# Mutating a nanobody against nucleoside 2-deoxyribosyltransferase

The target, nucleoside 2-deoxyribosyltransferase: MERSMILYLSGPITGVDNYQEIFRTARGRLAAMGYKVINPAEMIGVLHEGASYEDFLDIDLALLAKADVLVQLPDWEGSRGANRELGFALGTDKIVVSLDSLLGGGDDHGPAGDL

The starting nanobody, numbered sequentially along the chain: QVQLVESGGGLVQAGGSLRLSCAASGSGYSVKIMGWYRQAPGKQRELVAVISNRGAVNYADSVEGRSTISSDNAKNTVYLQLSSLKPEDTAVYYCNAEMRDIITGIRPDSYWGQGTQVTVSS

The predicted pose of the binder on its target:
Amino acid sequence: MERSMILYLSGPITGVDNYQEIFRTARGRLAAMGYKVINPAEMIGVLHEGASYEDFLDIDLALLAKADVLVQLPDWEGSRGANRELGFALGTDKIVVSLDSLLGGGDDHGPAGDL
Amino acid sequence: QVQLVESGGGLVQAGGSLRLSCAASGSGYSVKIMGWYRQAPGKQRELVAVISNRGAVNYADSVEGRSTISSDNAKNTVYLQLSSLKPEDTAVYYCNAEMRDIITGIRPDSYWGQGTQVTVSS
């Protein structure tokens, strides 16, 4: 029986006013292509208002543990949470890809590469 | 560098089947995900199927149930079996590989084949 490839979205949340829209849009685009996606930004409403950063991170790492692929959203380099997730993914031998790489496969080749 | 070579395209009648192959050649890289995309005239390129180096797969809805992707990791080769072919499946099929440099490992690279034409006649 074939096992589905599970993607996990990793990117900046702290200090990003529209992070939920960014994550939701990325999930929607990948899902439309046929990918199965864990969107950790949807977990914000599961925890109470007093939840700590470490509570969110622990839950996010548990979600990432269930994925095959960490998908790097734009601007991840400056995000402490995204870099911790990357360290976890590399340390647990998960596949790491960029969102742009995955989405580029659904786009026009552009002028130099007409097929 | 890495080269991807597709084969197995051609003309087939509706209801028929094809097997596409894509072999990756080159060194210094670890292939993580391979797959197939297609582009029909006047349309955007779309996902068909992908497989990870550990055998996990995803299929586009348009081919779910009538396609099977598989890999031979020892040969860095991916196969796409298409069955119950329809005229709508007519397109250029491109192999894609998501890879990581063995040494740097952090930023993935993406490589594409030249494409193979599949034409399904009614």
């Amino acid at each position: 029986m074939e096992r589905s490839m599970i993607l996990y979205l990793s990117g900046p949340i702290t200090g990003v006013d529209n992070y939920q829209e960014i994550f939701r849009t990325a999930r929607g685009r990948l899902a439309a292509m046929g990918y199965k996606v864990i969107n950790p930004a949807e977990m914000i409403g599961v925890l109470h208002e007093g939840a700590s950063y470490e509570d969110f991170l622990d839950i996010d790492l548990a979600l990432l543990a269930k994925a095959d692929v960490l998908v790097q959203l734009p601007d991840w380099e400056g995000s402490r949470g995204a870099n911790r997730e990357l360290g976890f993914a590399l340390g647990t031998d998960k596949i790491v890809v960029s969102l742009d790489s995955l989405l580029g496969g659904g786009d026009d080749h552009g002028p130099a590469g007409d097929l | 560098q890495v080269q991807l070579v597709e084969s197995g395209g051609g003309l087939v009648q509706a209801g028929g089947s094809l097997r596409l192959s894509c072999a990756a050649s080159g060194s210094g890289y670890s292939v993580k995900i391979m797959g197939w995309y297609r582009q029909a005239p006047g349309k955007q390129r779309e996902l068909v199927a992908v497989i990870s180096n550990r055998g996990a797969v995803n299929y586009a809805d348009s081919v779910e149930g009538r396609s099977t992707i598989s890999s031979d990791n020892a040969k860095n080769t991916v196969y796409l079996q298409l069955s119950s072919l329809k005229p709508e499946d007519t397109a250029v099929y491109y192999c894609n590989a998501e890879m990581r440099d063995i040494i740097t490992g952090i930023r993935p690279d993406s490589y594409w084949g030249q494409g193979t034409q599949v034409t399904v006649s009614s």

Every structure here is predicted, and every outcome is inferred from those predictions without any measurement.

## Design 1: A56->F

A56, in the binder's CDR2, rests against target R3 and M5. With phenylalanine there, the modelled interface deteriorates sharply. The ring keeps both contacts and reaches target D68, so the trouble may be crowding, or a hydrophobic group placed beside a carboxylate.

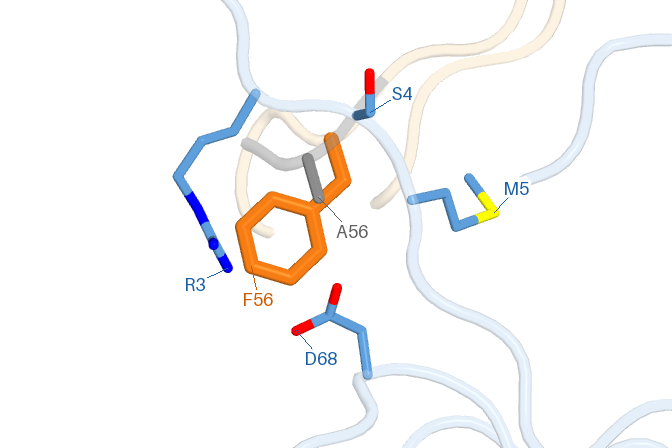
A56->F with target R3, S4, M5 and D68; close-ups show old side chains gray, new ones orange and target residues blue. Dashes in these pictures mark polar contacts in a single prediction; the text follows the consensus of the predictions, so the two can differ.

## Design 2: N58->Y + E98->L

CDR2's N58 hydrogen-bonds to the backbone of target M5 and lies against M5 and Y35, while CDR3's E98 hydrogen-bonds to target S101. The modelled interface deteriorates badly, and no reliable pose emerges. Both mutations remove a hydrogen-bonding group from its place, and either could be responsible.

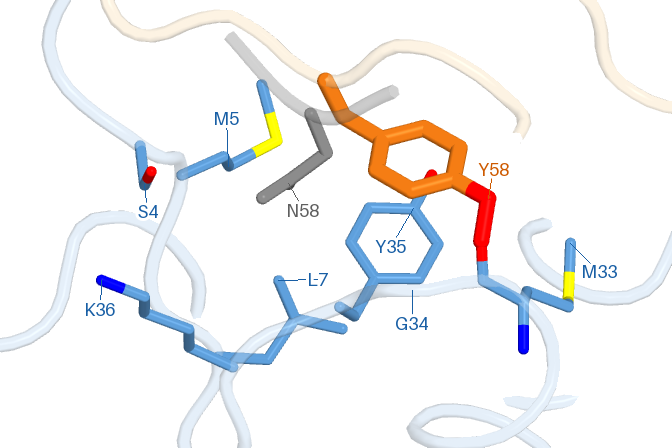
N58->Y with target M5, G34, Y35 and their neighbours.

## Design 3: N58->R + Y59->L

N58, the partner of target M5 and Y35, changes along with Y59, which hydrogen-bonds to target E2 and lies against it. The result is a plain deterioration of the modelled interface. The pose shifts: R58 bonds to the backbone of target G34 instead, L59 finds no stable partner, and binder L47 leaves target M33. The new bond apparently cannot replace the old anchors.

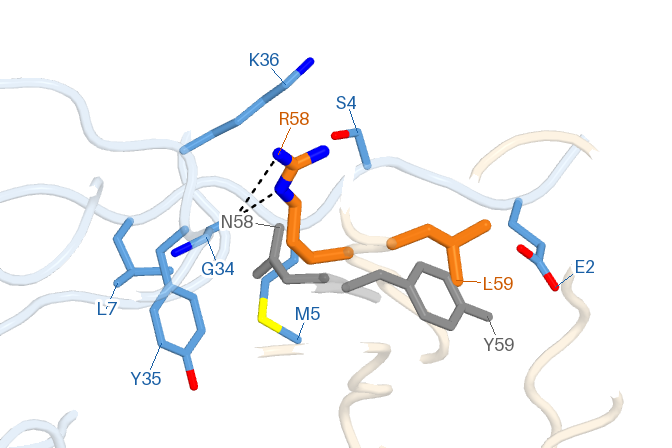
N58->R + Y59->L with target residues including E2, M5, G34 and Y35.

## Design 4: K32->Y + G55->W

K32 in CDR1 leans on target I95, and G55 in CDR2 only grazes target R3. The modelled interface deteriorates severely, leaving no trustworthy pose. Either ring might be too bulky, or the loop may need glycine's backbone freedom.

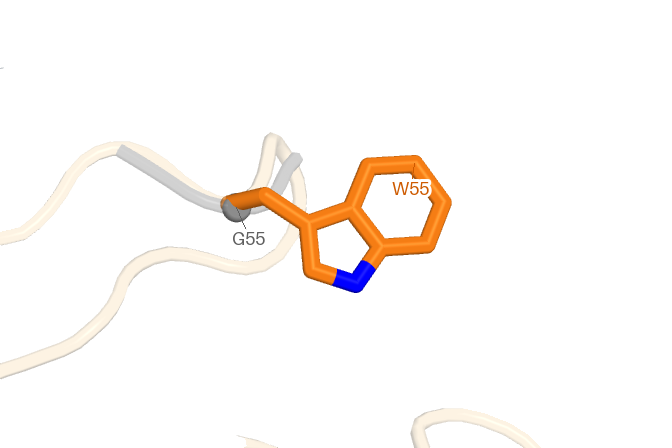
G55->W overlaid on the earlier pose, with no target residue near enough to draw.

## Design 5: V50->F + R54->K

In CDR2, V50 sits on target M5 and Y35, while R54 forms a salt bridge with target D93 and bonds to its backbone. Here the modelled interface deteriorates. K54 preserves both interactions, and binder Y37 and W112 pick up target M33 and G110, but F50 only brushes valine's partners. Poorer packing at 50 is a plausible cause, though the lysine cannot be excluded.

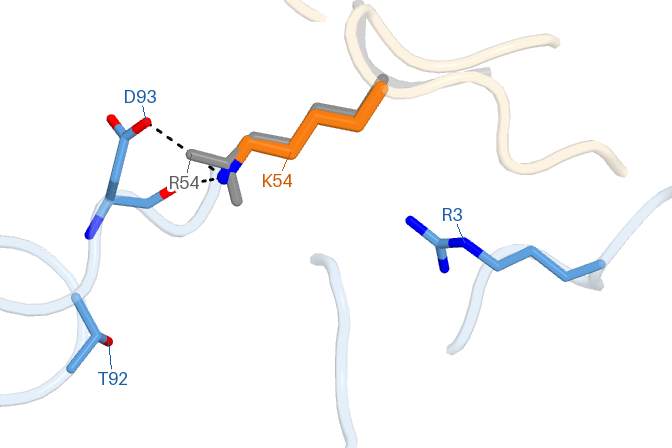
R54->K with target R3, T92 and D93.

## Design 6: N58->W + I106->A

N58 holds the backbone of target M5, whereas I106 in CDR3 lightly touches target W76, L86 and V96. A large deterioration of the modelled interface follows, with no dependable pose. Every replacement of N58 so far has fared poorly, suggesting that its small amide matters, but each came with another mutation.

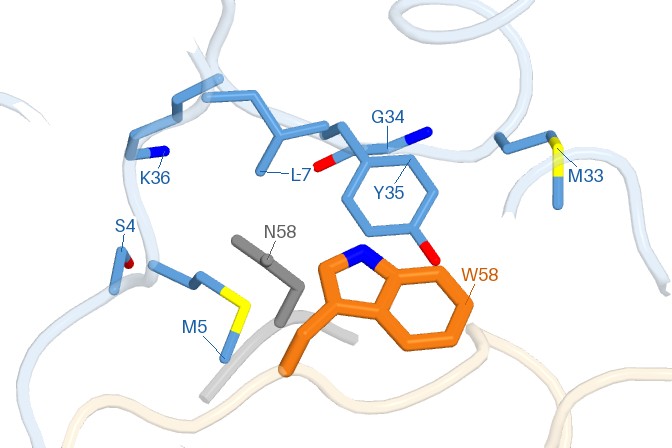
N58->W with target M5, G34, Y35 and nearby residues.

## Design 7: E98->Q

This mutation neutralizes the binder glutamate that hydrogen-bonds to target S101. The modelled interface is essentially unchanged, and the starting sequence remains the working design. Q98 exchanges the bond for packing against target V97 and L102, and binder Y94 and W112 reach target A112. The negative charge seems dispensable.

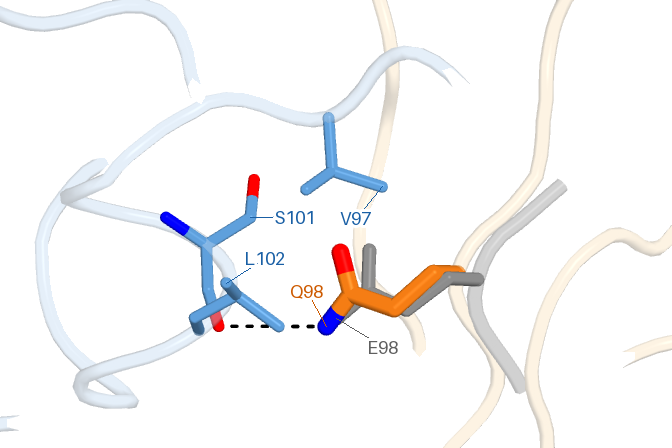
E98->Q with target V97, S101 and L102.

## Design 8: S52->K

S52 in CDR2 makes only glancing contact with target M5 and I95. Lysine makes the modelled interface deteriorate drastically, and the binder has no convincing pose. A long, charged side chain probably fits badly beside these hydrophobic residues.

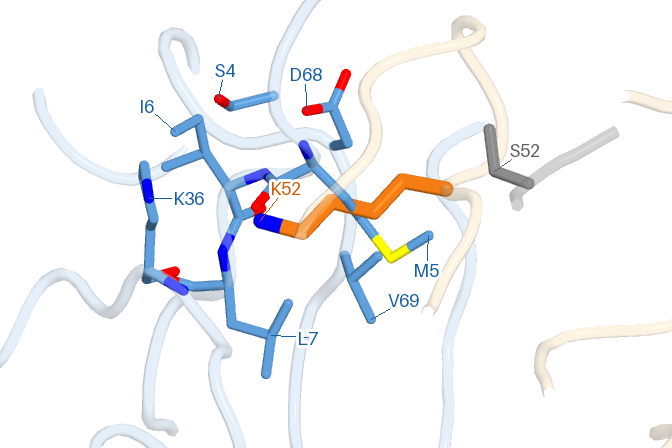
S52->K overlaid on the earlier pose, with target residues including M5, D68 and V69.

## Design 9: K32->Y + P108->A

K32 contacts target I95, and P108 in CDR3 rests on target V97. The modelled interface deteriorates steeply, with no credible pose. Tyrosine at 32 is shared with design 4, which makes it suspect, although it is never tested alone.

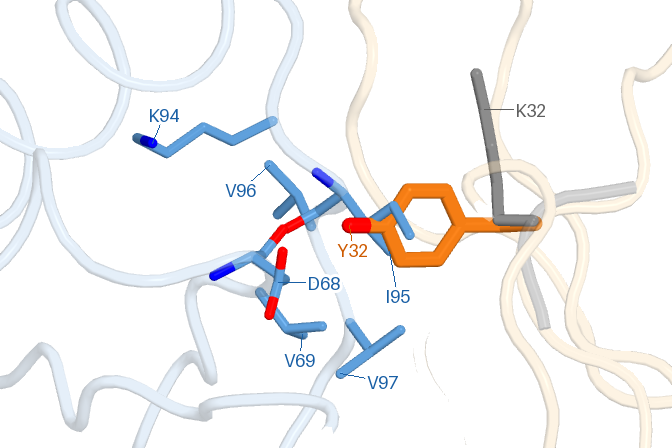
K32->Y overlaid on the earlier pose, with target I95, V96, V97 and their neighbours.

## Design 10: V57->T + R107->T

V57 in CDR2 lies against target E2 and pairs its backbone with those of target R3 and M5; R107 in CDR3 just reaches target W76. The modelled interface improves, and this becomes the working design. T57 keeps valine's contacts, and T107 settles on target V96. Threonine's branched shape suits an extended backbone, which may help at either site, but the credit cannot be divided.

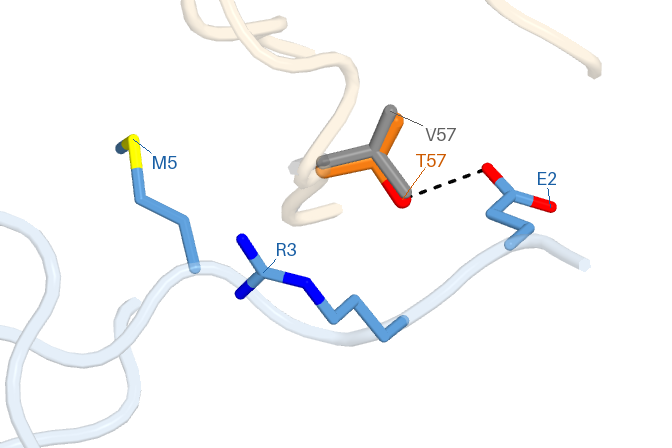
V57->T with target E2, R3 and M5.

## Design 11: K32->L

Leucine replaces the CDR1 lysine lying on target I95. The modelled interface holds level, so the working design keeps K32. L32 makes the same contact, and binder R45 gains a bond to the backbone of target G110. An aliphatic chain appears to be enough here, charged or not.

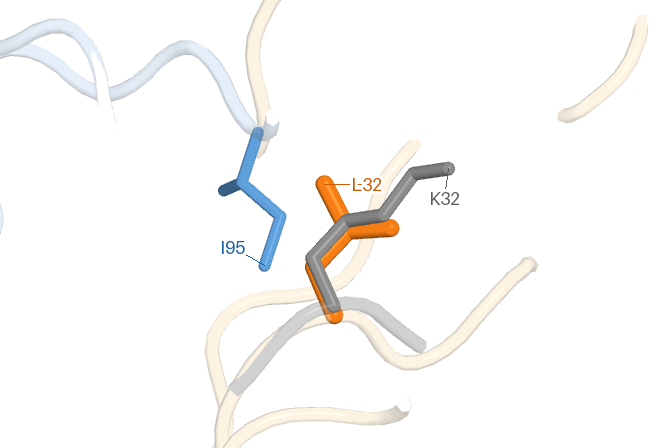
K32->L with target I95.

## Design 12: T57->Y

Binder T57 touches target E2 and pairs with the backbone of target R3 and M5. With tyrosine, the modelled interface deteriorates. The pairing survives and the ring adds packing on R3, but binder Y59 loses E2 altogether. The larger side chain probably disturbs that neighbouring interaction.

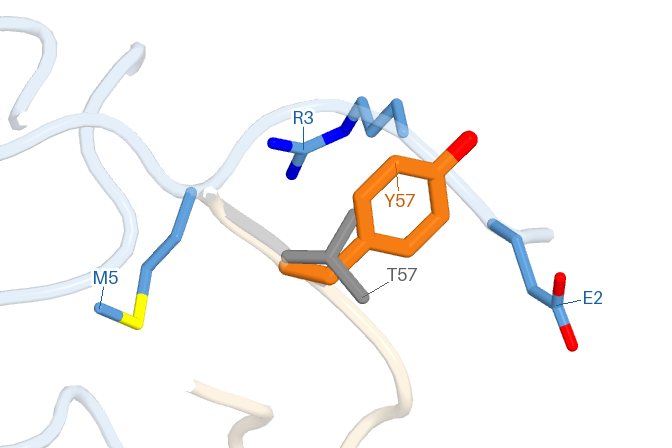
T57->Y with target E2, R3 and M5.

## Design 13: V50->A + S110->G

V50 now rests on target Y35, and S110 in CDR3 skims target S101. The modelled interface deteriorates greatly. A50 hardly reaches target M5 and Y35, and binder P108 leaves target V97, although binder G110, N58 and T107 gain bonds involving backbone atoms. Lost packing or a more flexible CDR3 could outweigh those gains.

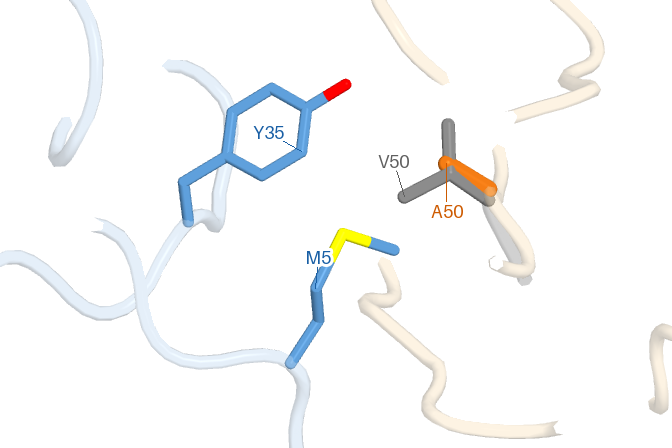
V50->A with target M5 and Y35.

## Design 14: P108->L

Binder P108 covers target V96 and V97 in the working design. Leucine leaves the modelled interface about where it was and is not adopted. L108 retains V97, while both it and binder T107 lack contact with V96. The proline ring does not seem essential.

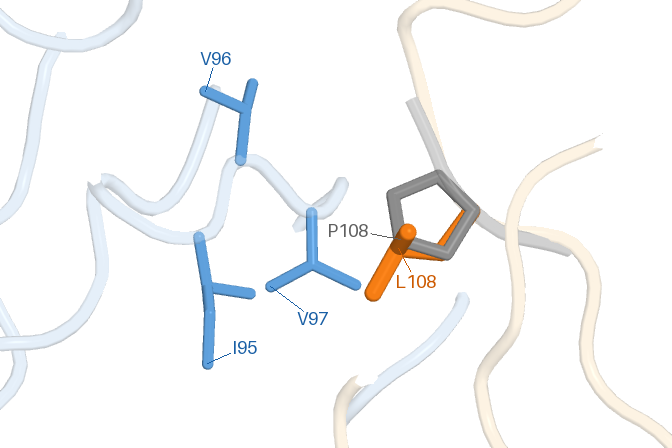
P108->L with target I95, V96 and V97.

## Design 15: S52->T + T57->H

S52 sits at the fringe of target M5 and I95, and T57 lies along target E2, R3 and M5. Together the mutations make the modelled interface deteriorate. T52 packs more closely, and target M5 trades binder I33 for V50. H57 keeps the backbone pairing, but binder Y59 again loses E2. The echo of design 12 points toward the ring at 57, without clearing T52.

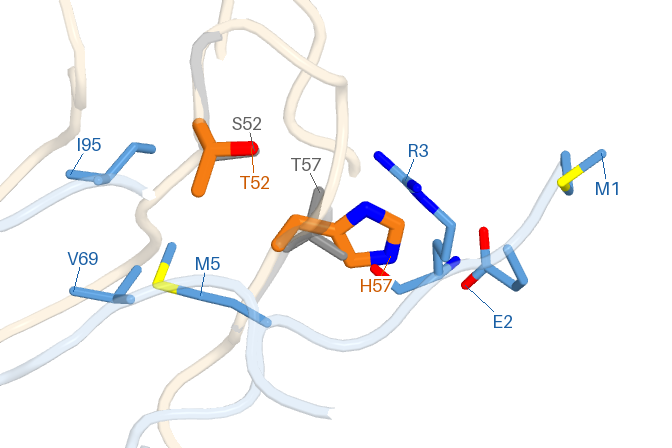
S52->T + T57->H with target residues including E2, R3, M5 and I95.

## Design 16: E98->H

In the working design, binder E98 touches target V97 and hydrogen-bonds to target S101. Histidine improves the modelled interface and is carried forward. H98 stays on V97 without the bond, and binder T107 loses target V96, so the contacts do not explain the gain. Removing the charge is unlikely to be the whole reason, since glutamine made no difference earlier.

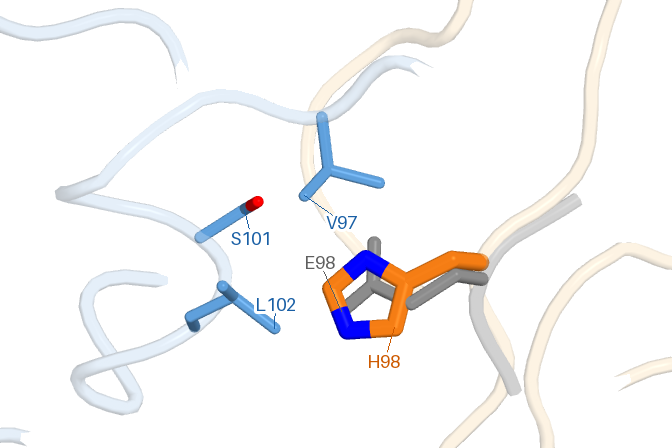
E98->H with target V97, S101 and L102.

## Design 17: I103->R + P108->A

Neither of these CDR3 residues has a persistent target contact at this stage. The modelled interface improves, and both mutations join the working design. R103 still has no stable partner, but A108 forms a backbone hydrogen bond with target V96. Binder I106 now packs against target L86, while T107 and Y37 bond to target Q72 and Y35, respectively. Alanine supplies the backbone NH that proline lacks, which may help the loop pair with the target strand. Still, leucine gave no gain and alanine was also in design 9, so context or R103 may matter.

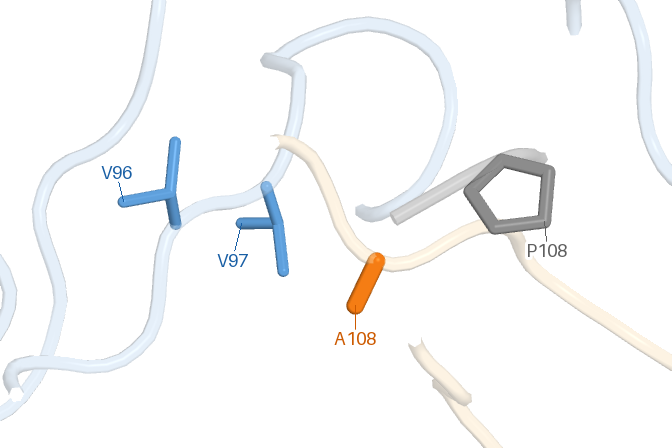
P108->A with target V96 and V97, the old binder overlaid on the new pose.

## The final design

Design 17 is the best overall, carrying V57->T + E98->H + I103->R + R107->T + P108->A. Its interface is confidently predicted and greatly improved over the start.

Its sequence: QVQLVESGGGLVQAGGSLRLSCAASGSGYSVKIMGWYRQAPGKQRELVAVISNRGATNYADSVEGRSTISSDNAKNTVYLQLSSLKPEDTAVYYCNAHMRDIRTGITADSYWGQGTQVTVSS

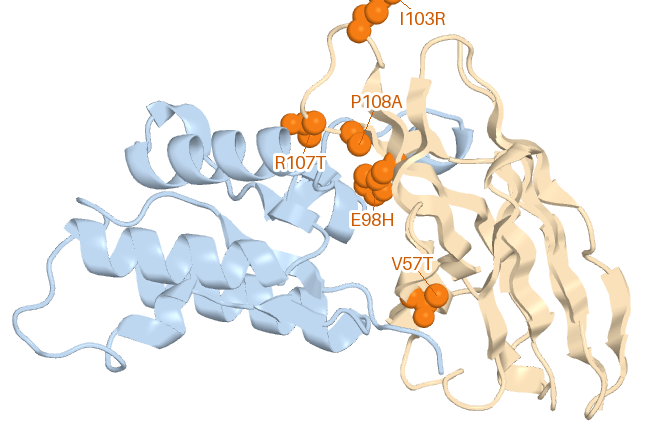
The final complex, with the target pale blue, the binder pale orange and the mutated side chains as orange spheres.

## What this target wants

The predictions favor backbone pairing at two sites. At the target's N-terminus, binder position 57 pairs with R3 and M5, and threonine there also bonds to E2. Around it, they favor small residues at 52 and 56, asparagine at 58 for the M5 backbone, and tyrosine at 59 for E2.

At the second site, binder A108 pairs with target V96. Beside it, polar T107 bonds to target Q72, and hydrophobic I106 covers target L86 and L90. Histidine is preferred at 98, where it finally both packs on target V97 and bonds to S101.

Elsewhere, the models retain aliphatic chains at binder 32 and 33 for target I95, valine at 50, and a positive charge at 54 for target D93. Framework residues also take part, with Y37 and L47 meeting target Y35, and W112 meeting target D108.

The clearest things to avoid are added bulk at 56 or 57 and lysine at 52. Tyrosine at 32 and replacements at 50 or 58 also look unfavorable, though that evidence comes only from paired mutations.